A helical protein surface that mixes aromatic rings with asparagines and charged side chains poses an awkward chemical problem. A binder has to cover the greasy groups without taking water away from polar ones and leaving them unpaired. The surface here belongs to a HEPN domain-containing protein from Aestuariivivens, and the binder is a 78-residue minibinder.

The target sequence, which may be one domain of the protein: MKNQSTQLFEKAFKNLTEANKELYRPEEDIIAYSICKNSQMAIMNFLKGYLSKRGVNPDAYKTIDQLFDKCKTLNKNFEKIDLSNLNCTNHEMDSRYCHEVSKINTCFATANNLYAFLKDEKELTS

The starting binder: SEVEALEEAGKLDPESLKNDPALKIVKKVPARLENAEAYDVEDGDRYYRVLFQRQPGSPRWNDLVIEVSREEFERAIA

A model of the two together, with the target as the first chain:
């Protein structure tokens, strides 16, 4: 039976893979909201996985910022990760209209950078 | 697989991918990401999409390796 942190990391990788898959569809078929949503879900699940691995209940935190702040208290190397550019959560505007390629790219790139950080820190394997 | 071995060793980047005789780059995919390169790669009987993204202010590449089915690979390179 897999533990919680392993399940969260696997879910995060699945989210990241789905965002990547959408990003590489024919341009006329791309749904920008799906890329950003999956990228942000990946970030949340990576951060939750890390908290769970460190014995912290991830359900105590509701937002990416809250999760990230807690992760930084446990490992200051998280300060290398820049999450300030996650702008495509803009829900009041339909995300199909939140659509600058650079903003979609930033969502995915941020998620991928977090994945790379966790790989480099050897946190994704038991 | 050779792709996964390079990744695990921390040696996977665009140059090592291009220079490895065991790997066949079938297509360089438009990356749609700033400072990124993406490739559809055949590694024996396994198929991969490999995304490389440059770290800001660093000569290092982040990589994302996704194994795909033969059917998905053939669709992507058509």
């Amino acid at each position: 039976m897999k533990n919680q942190s392993t399940q969260l990391f696997e879910k995060a990788f699945k989210n990241l893979t789905e965002a990547n898959k959408e990003l590489y569809r024919p341009e006329e078929d791309i749904i920008a909201y799906s890329i950003c949503k999956n990228s942000q879900m990946a970030i949340m699940n990576f951060l939750k996985g890390y908290l769970s691995k460190r014995g912290v209940n991830p359900d105590a935190y509701k937002t990416i910022d809250q999760l990230f702040d807690k992760c930084k208290t446990l490992n200051k190397n998280f300060e290398k990760i820049d999450l300030s550019n996650l702008n495509c959560t803009n829900h009041e505007m339909d995300s199909r209209y939140c659509h600058e390629v650079s903003k979609i790219n930033t969502c995915f790139a941020t998620a991928n950078n977090l994945y790379a950080f966790l790989k480099d820190e050897k946190e994704l394997t038991s | 697989s050779e792709v996964e071995a390079l990744e695990e060793a921390g040696k996977l980047d665009p140059e090592s991918l291009k220079n490895d005789p065991a790997l066949k780059i079938v297509k360089k995919v438009p990356a749609r990401l700033e400072n990124a390169e993406a490739y559809d790669v055949e590694d024996g009987d396994r198929y991969y999409r490999v995304l490389f993204q440059r770290q800001p202010g660093s000569p290092r590449w982040n990589d994302l390796v996704i194994e795909v089915s033969r059917e998905e690979f053939e669709r992507a390179i058509a």

Nothing here is measured in a lab: every structure and outcome is a computed prediction. Each mutant is made from, and compared with, the best binder so far, called the template.

## Leu64Ala

What effect does Leu64Ala have on how well the binder recognises the target? Predicted recognition suffers badly. Leu64, on the binder's fourth strand, nestles among the target's Phe13, Leu16, Asn20, Phe108 and Tyr115. With alanine, no reliable complex emerges, probably because a methyl group leaves this largely hydrophobic pocket underfilled. The starting design remains the template.

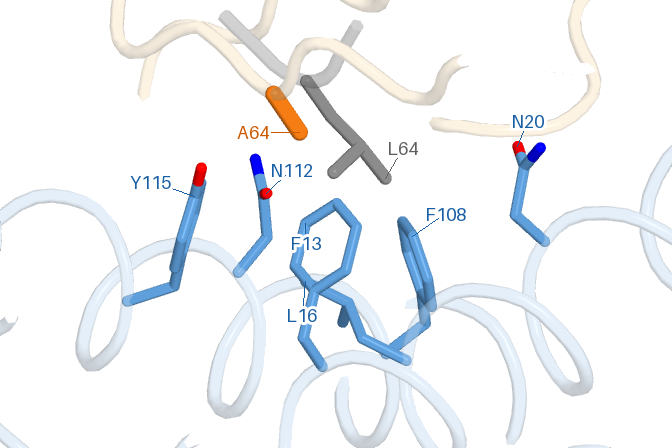
Leu64Ala beside the target's Phe13, Leu16, Phe108 and Tyr115, with the old side chain gray, the new one orange and target residues blue. In every panel, a dashed line is a polar contact in that particular model; the description keeps to bonds found in a majority of the models.

## Leu33Arg and Leu64Asn

Is the mutant with Leu33Arg and Leu64Asn going to bind worse? Yes, far worse, by prediction. The binder's loop residue Leu33 rests against the target's Leu23, Asn105 and Phe108. Making both leucines polar plausibly spoils two hydrophobic contacts, but the mutant cannot be placed with confidence, and the two effects cannot be separated.

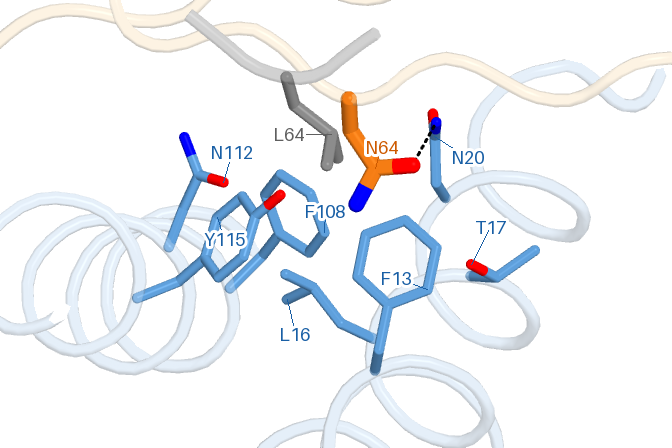
Leu64Asn among the target's Phe13, Leu16, Asn20 and Tyr115.

## Leu64Trp

What verdict does Leu64Trp earn for binding the target? Unfavourable; modelled binding drops steeply. Leucine's pocket contacts give way to an uncertain binding mode. Tryptophan offers plenty of hydrophobic surface, so the likely trouble is the size and shape of its rigid double ring.

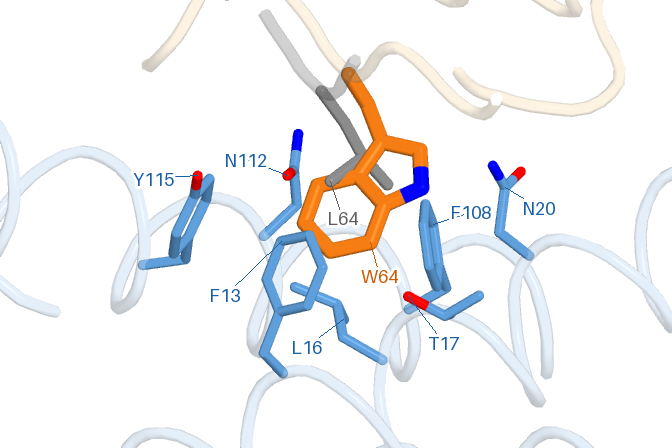
Leu64Trp with the target's Phe13, Leu16, Phe108 and Tyr115.

## Glu72Tyr

Is the binder worse than the template after Glu72Tyr? Yes, it is predicted to bind worse. Glu72, on the binder's third helix, only grazes the target's Lys21, and the tyrosine mutant has no dependable placement. A lost attraction between opposite charges could contribute, though so faint a contact explains little.

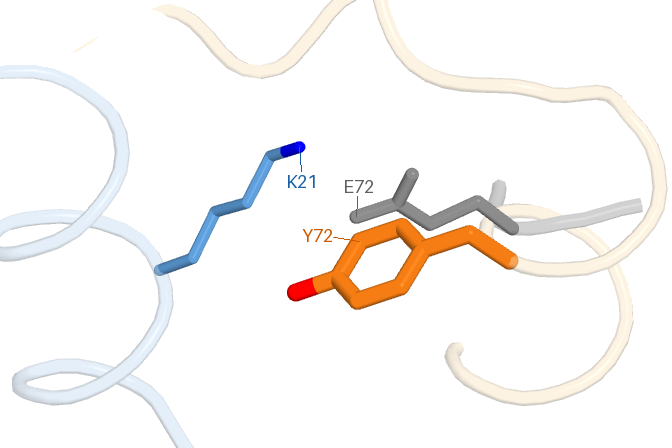
Glu72Tyr near the target's Lys21.

## Leu51Val and Leu64Ser

Would the mutant with Leu51Val and Leu64Ser bind less well than the template? Yes, it is expected to bind much less well. Leu51, on the binder's third strand, shares the target's Phe108 with Leu64. With both shortened, the docking becomes uncertain. A small, polar serine in the pocket might suffice to explain this, so valine's own effect is unknown.

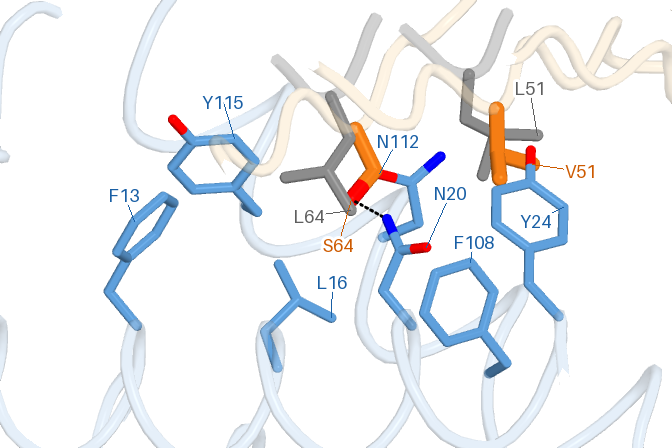
Leu51Val and Leu64Ser with the target's Phe13, Asn20, Tyr24 and Phe108.

## Leu64Phe and Glu72Met

How do Leu64Phe and Glu72Met alter the way the binder recognises the target? Computed recognition worsens. The pocket leucine and the glutamate near the target's Lys21 are both gone, and no trustworthy arrangement replaces their contacts. The loss is milder than with earlier replacements of Leu64, perhaps because phenylalanine is a closer stand-in, but the second mutation clouds that comparison.

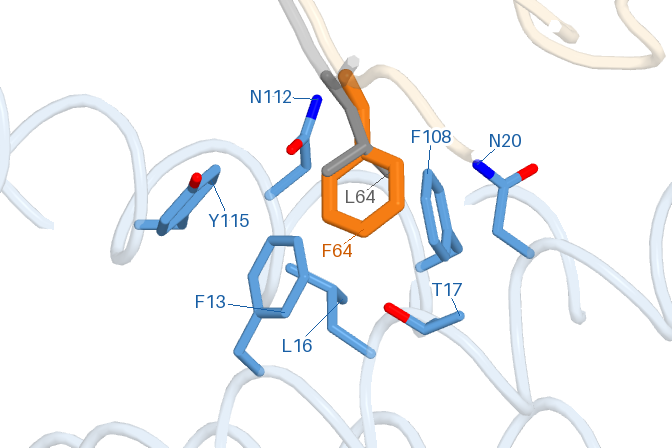
Leu64Phe among the target's Phe13, Leu16, Phe108 and Tyr115.

## Leu33Gln and Glu72Ile

What do Leu33Gln and Glu72Ile do to recognition of the target? It suffers greatly in the prediction, which finds no convincing complex. Glutamine puts a polar amide where leucine meets the target's Leu23 and Phe108, and isoleucine removes a charge near its Lys21. Either could contribute, and the starting design is still the template.

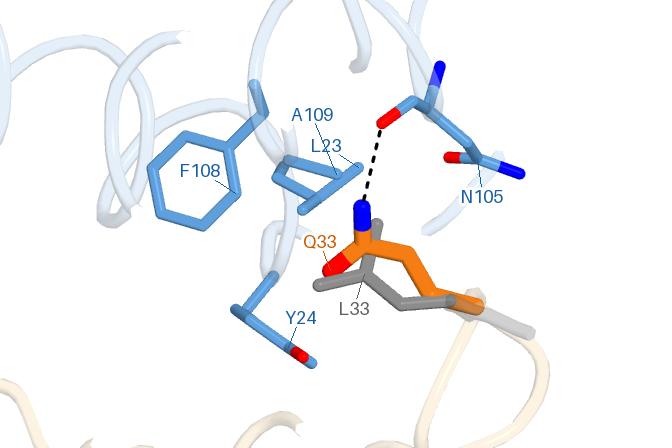
Leu33Gln beside the target's Leu23, Asn105 and Phe108.

## Arg49Lys and Ala78Asn

Is the mutant with Arg49Lys and Ala78Asn going to bind worse? No, it is predicted to bind better. Arg49, on the binder's third strand, brushes the target's Asn20 and Tyr24, whereas lysine makes no lasting contact. Neither does the binder's last residue, 78, before or after. Elsewhere, the backbones of binder Ala31 and Arg32 lose hydrogen bonds to target Tyr24 and Asn105, respectively. These contacts do not explain the gain. Both mutations enter the template.

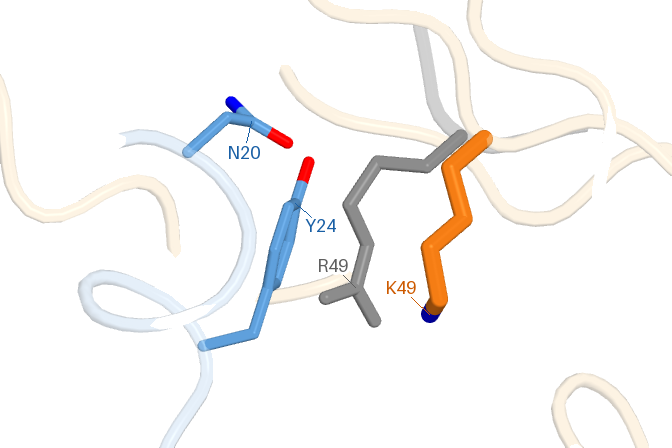
Arg49Lys near the target's Asn20 and Tyr24.

## Leu51Asn

What is the verdict on Leu51Asn? Favourable; predicted binding rises sharply. Leucine lies against the target's Phe108, while asparagine lightly touches its Asn20 and Tyr24. Binder Leu64 also loses contact with Phe108 in this model. A small amide may suit the polar neighbourhood of Asn20 better, although such light contacts hardly account for so large a gain. Asn51 joins the template.

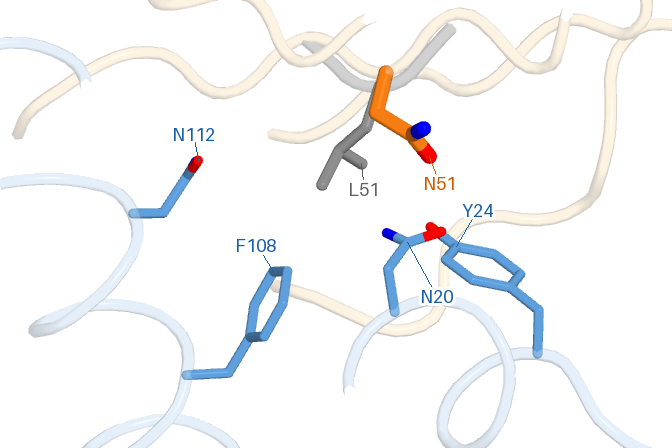
Leu51Asn with the target's Asn20, Tyr24 and Phe108.

## Asn62Asp

Does Asn62Asp leave a worse binder than the template? No, the modelled binding is better. In the template, Asn62 on the fourth strand simply leans on the target's Ala116. Aspartate keeps that contact, packs against and hydrogen-bonds to target Asn113, and bonds through its own backbone to target Asn112. A carboxylate is a strong hydrogen-bond acceptor, which may suit this amide-rich patch.

Elsewhere, binder Glu7 and Gln53 gain packing against target Lys119 and Ala109, respectively, and the backbone of binder Glu8 bonds to target Lys122. Asp62 is carried forward.

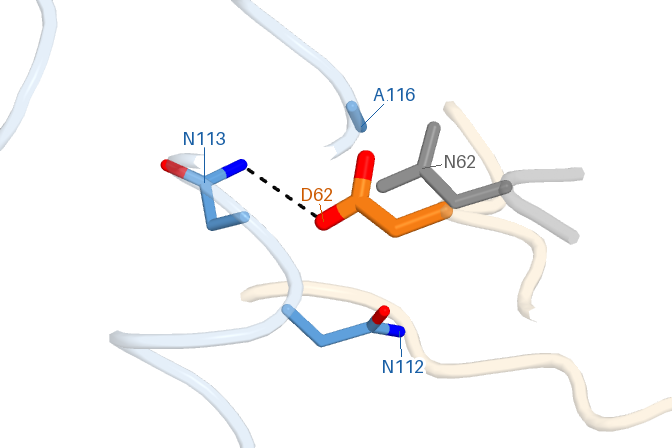
Asn62Asp beside the target's Asn112, Asn113 and Ala116.

## Leu33Ile and Asp63Pro

Would Leu33Ile with Asp63Pro bind less well than the template? Yes, less well, as computed. Ile33 keeps the target's Leu23 and Asn105 but trades Phe108 for Tyr24, while binder Arg32 stops packing against Leu23 and Tyr24, and binder Gln53 picks up Phe108. On the fourth strand, proline preserves Asp63's backbone hydrogen bond to target Lys119 but forfeits the salt bridge. The lost charge pair or the altered loop packing could be responsible, and neither mutation is kept.

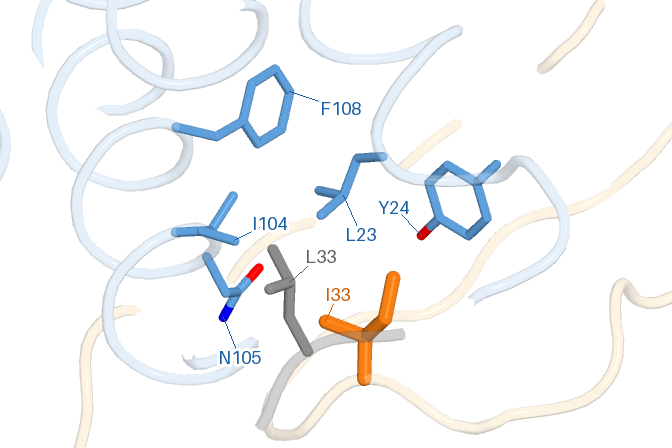
Leu33Ile with the target's Leu23, Tyr24, Asn105 and Phe108.

## Asp62Ile

How does Asp62Ile change recognition of the target? Predicted recognition worsens. Isoleucine touches the target's Asn112, Asn113 and Ala116 but makes none of aspartate's hydrogen bonds. Binder Glu7 loses its packing with target Lys119, and binder Glu8 its bond to target Lys122. New hydrogen bonds from binder Gln53 to the target's Asn112, Asn113 and Ala109 backbone apparently fail to compensate, which suggests that position 62 needs more than packing.

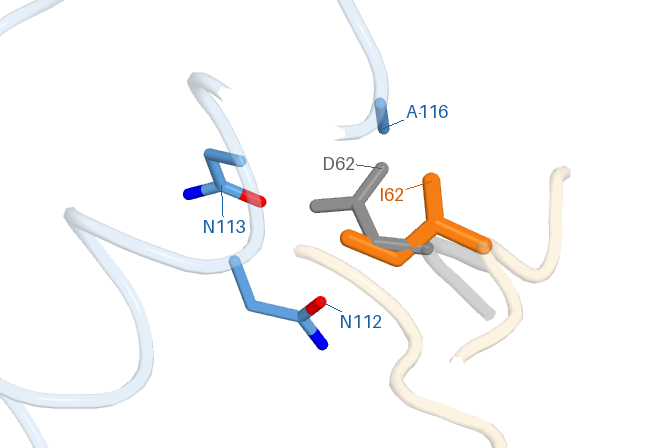
Asp62Ile beside the target's Asn112, Asn113 and Ala116.

## Leu64Tyr

What effect does Leu64Tyr have on recognition? Modelled recognition suffers severely. Tyrosine keeps most of leucine's partners, but exchanges the target's Phe108 for Thr17, hydrogen-bonding to that residue's side chain and backbone. Binder Glu7 and Arg32 lose packing against target Lys119 and Leu23, respectively. The longer side chain may unsettle the wider interface at a cost that its new bonds cannot repay.

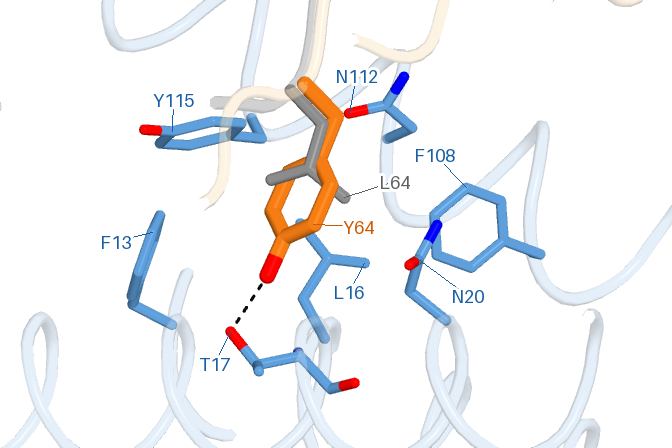
Leu64Tyr among the target's Phe13, Thr17, Phe108 and Tyr115.

## Arg60Asp and Leu64Asn

Is the mutant with Arg60Asp and Leu64Asn going to bind worse? Yes, it is expected to be far worse, with no reliable bound arrangement. The binder's loop residue Arg60 forms a salt bridge with the target's Asp120, which an aspartate would tend to repel. Asparagine again makes the pocket residue polar. Both are plausible liabilities, but neither is tested alone.

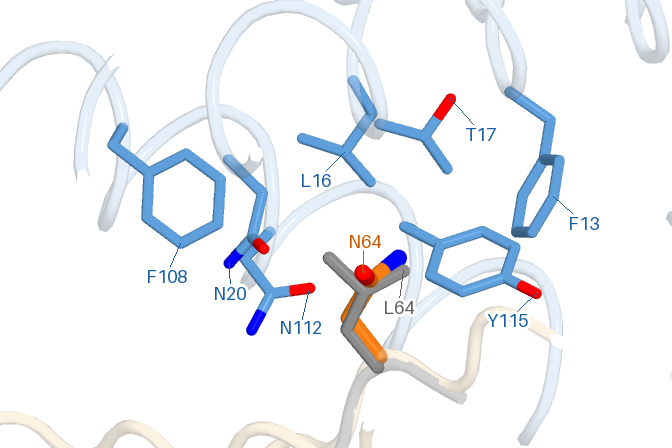
Leu64Asn, with the mutant laid onto the earlier design's pose, near the target's Phe13, Leu16 and Tyr115.

## Arg32Ala

What verdict does Arg32Ala receive? Unfavourable; computed binding falls a long way. From its binder loop, Arg32 hydrogen-bonds to the backbone of the target's Leu23 and Arg25 and lies along Leu23 and Tyr24. Alanine has neither the reach nor the side-chain donors for this, which probably explains why the mutant finds no secure position.

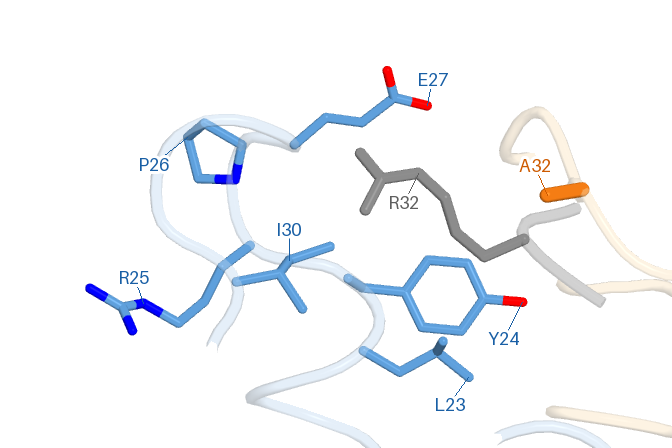
Arg32Ala, with the mutant laid onto the earlier design's pose, near the target's Leu23, Tyr24 and Arg25.

## Ile66Phe

Is the binder worse than the template after Ile66Phe? Yes, it is predicted to bind much worse. Ile66, on the binder's fourth strand, sits against the target's Thr17 and Asn20. Phenylalanine leaves the complex poorly defined, perhaps because its ring cannot fit where a compact, branched side chain meets the helix.

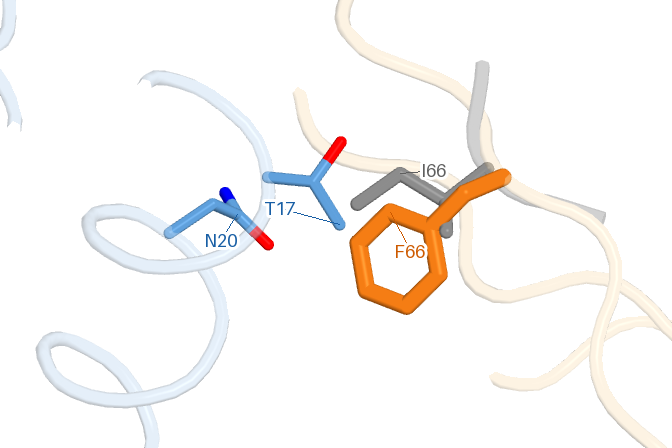
Ile66Phe beside the target's Thr17 and Asn20.

## Glu34Asp

Would the Glu34Asp mutant bind less well than the template? No, it is expected to bind about as well. Either acid in this binder loop only skims the target's Asn105, so shortening the side chain while keeping its charge seems to matter little. The template retains Glu34.

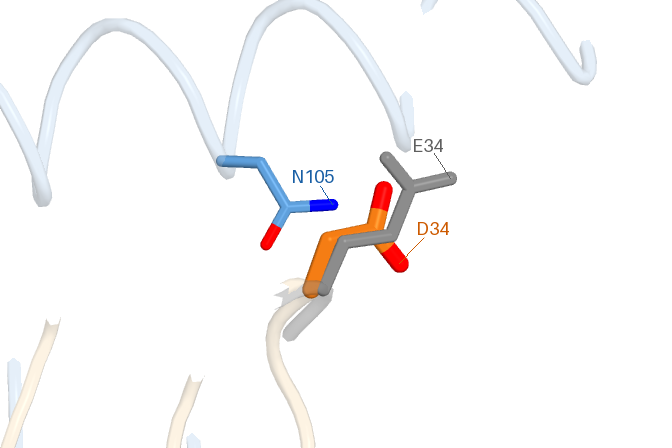
Glu34Asp near the target's Asn105.

## Gln53Gly

How does Gln53Gly alter the way the binder recognises the target? Predicted recognition worsens greatly. Gln53, on the binder's third strand, covers the target's Ala109, whereas glycine scarcely reaches target Asn112. Binder Arg32 and Ile66 also lose packing against target Leu23 and Asn20, respectively. Glycine may both leave a gap and loosen the strand, and it is not kept.

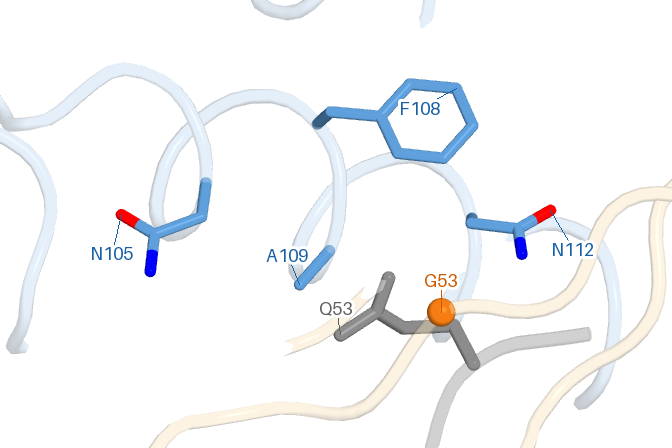
Gln53Gly with the target's Phe108, Ala109 and Asn112.

## What the target wants

The best design carries Arg49Lys, Leu51Asn, Asn62Asp and Ala78Asn. It is predicted to bind far better than the start, and its interface is modelled with confidence.

Its sequence: SEVEALEEAGKLDPESLKNDPALKIVKKVPARLENAEAYDVEDGDRYYKVNFQRQPGSPRWDDLVIEVSREEFERAIN

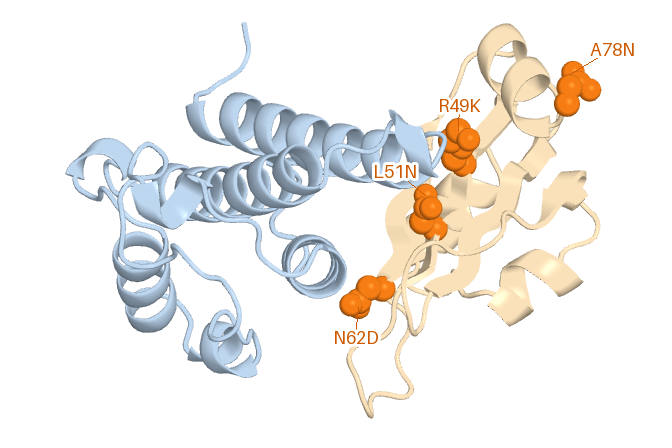
The whole final complex, with the target pale blue, the binder pale orange and side chains that differ from the start as orange spheres.

The predictions favour medium-sized aliphatic side chains at the main packing sites: binder Leu64 in the pocket lined by target Phe13, Leu16, Phe108 and Tyr115, and binder Ile66 against target Thr17 and Asn20. Binder Leu33, against target Leu23 and Phe108, also looks worth keeping, though it is only changed alongside other residues.

Around these, they favour polar side chains. Binder Arg32 reaches the target's backbone, and binder Gln53 covers its Ala109. Binder Asn51 hydrogen-bonds to target Asn20 in the final model, as binder Asp62 does to target Asn113. Salt bridges link binder Glu7 and Asp63 to target Lys119, and binder Arg60 to target Asp120, although no mutant isolates their worth.

The changes to avoid, on these predictions, are small, polar or aromatic residues at binder position 64, a bulky ring at 66, and stripping the side chain from 32 or 53. Hydrophobic surface is not welcome everywhere: at 51 a small amide is favoured over leucine, and at 62 a carboxylate over isoleucine.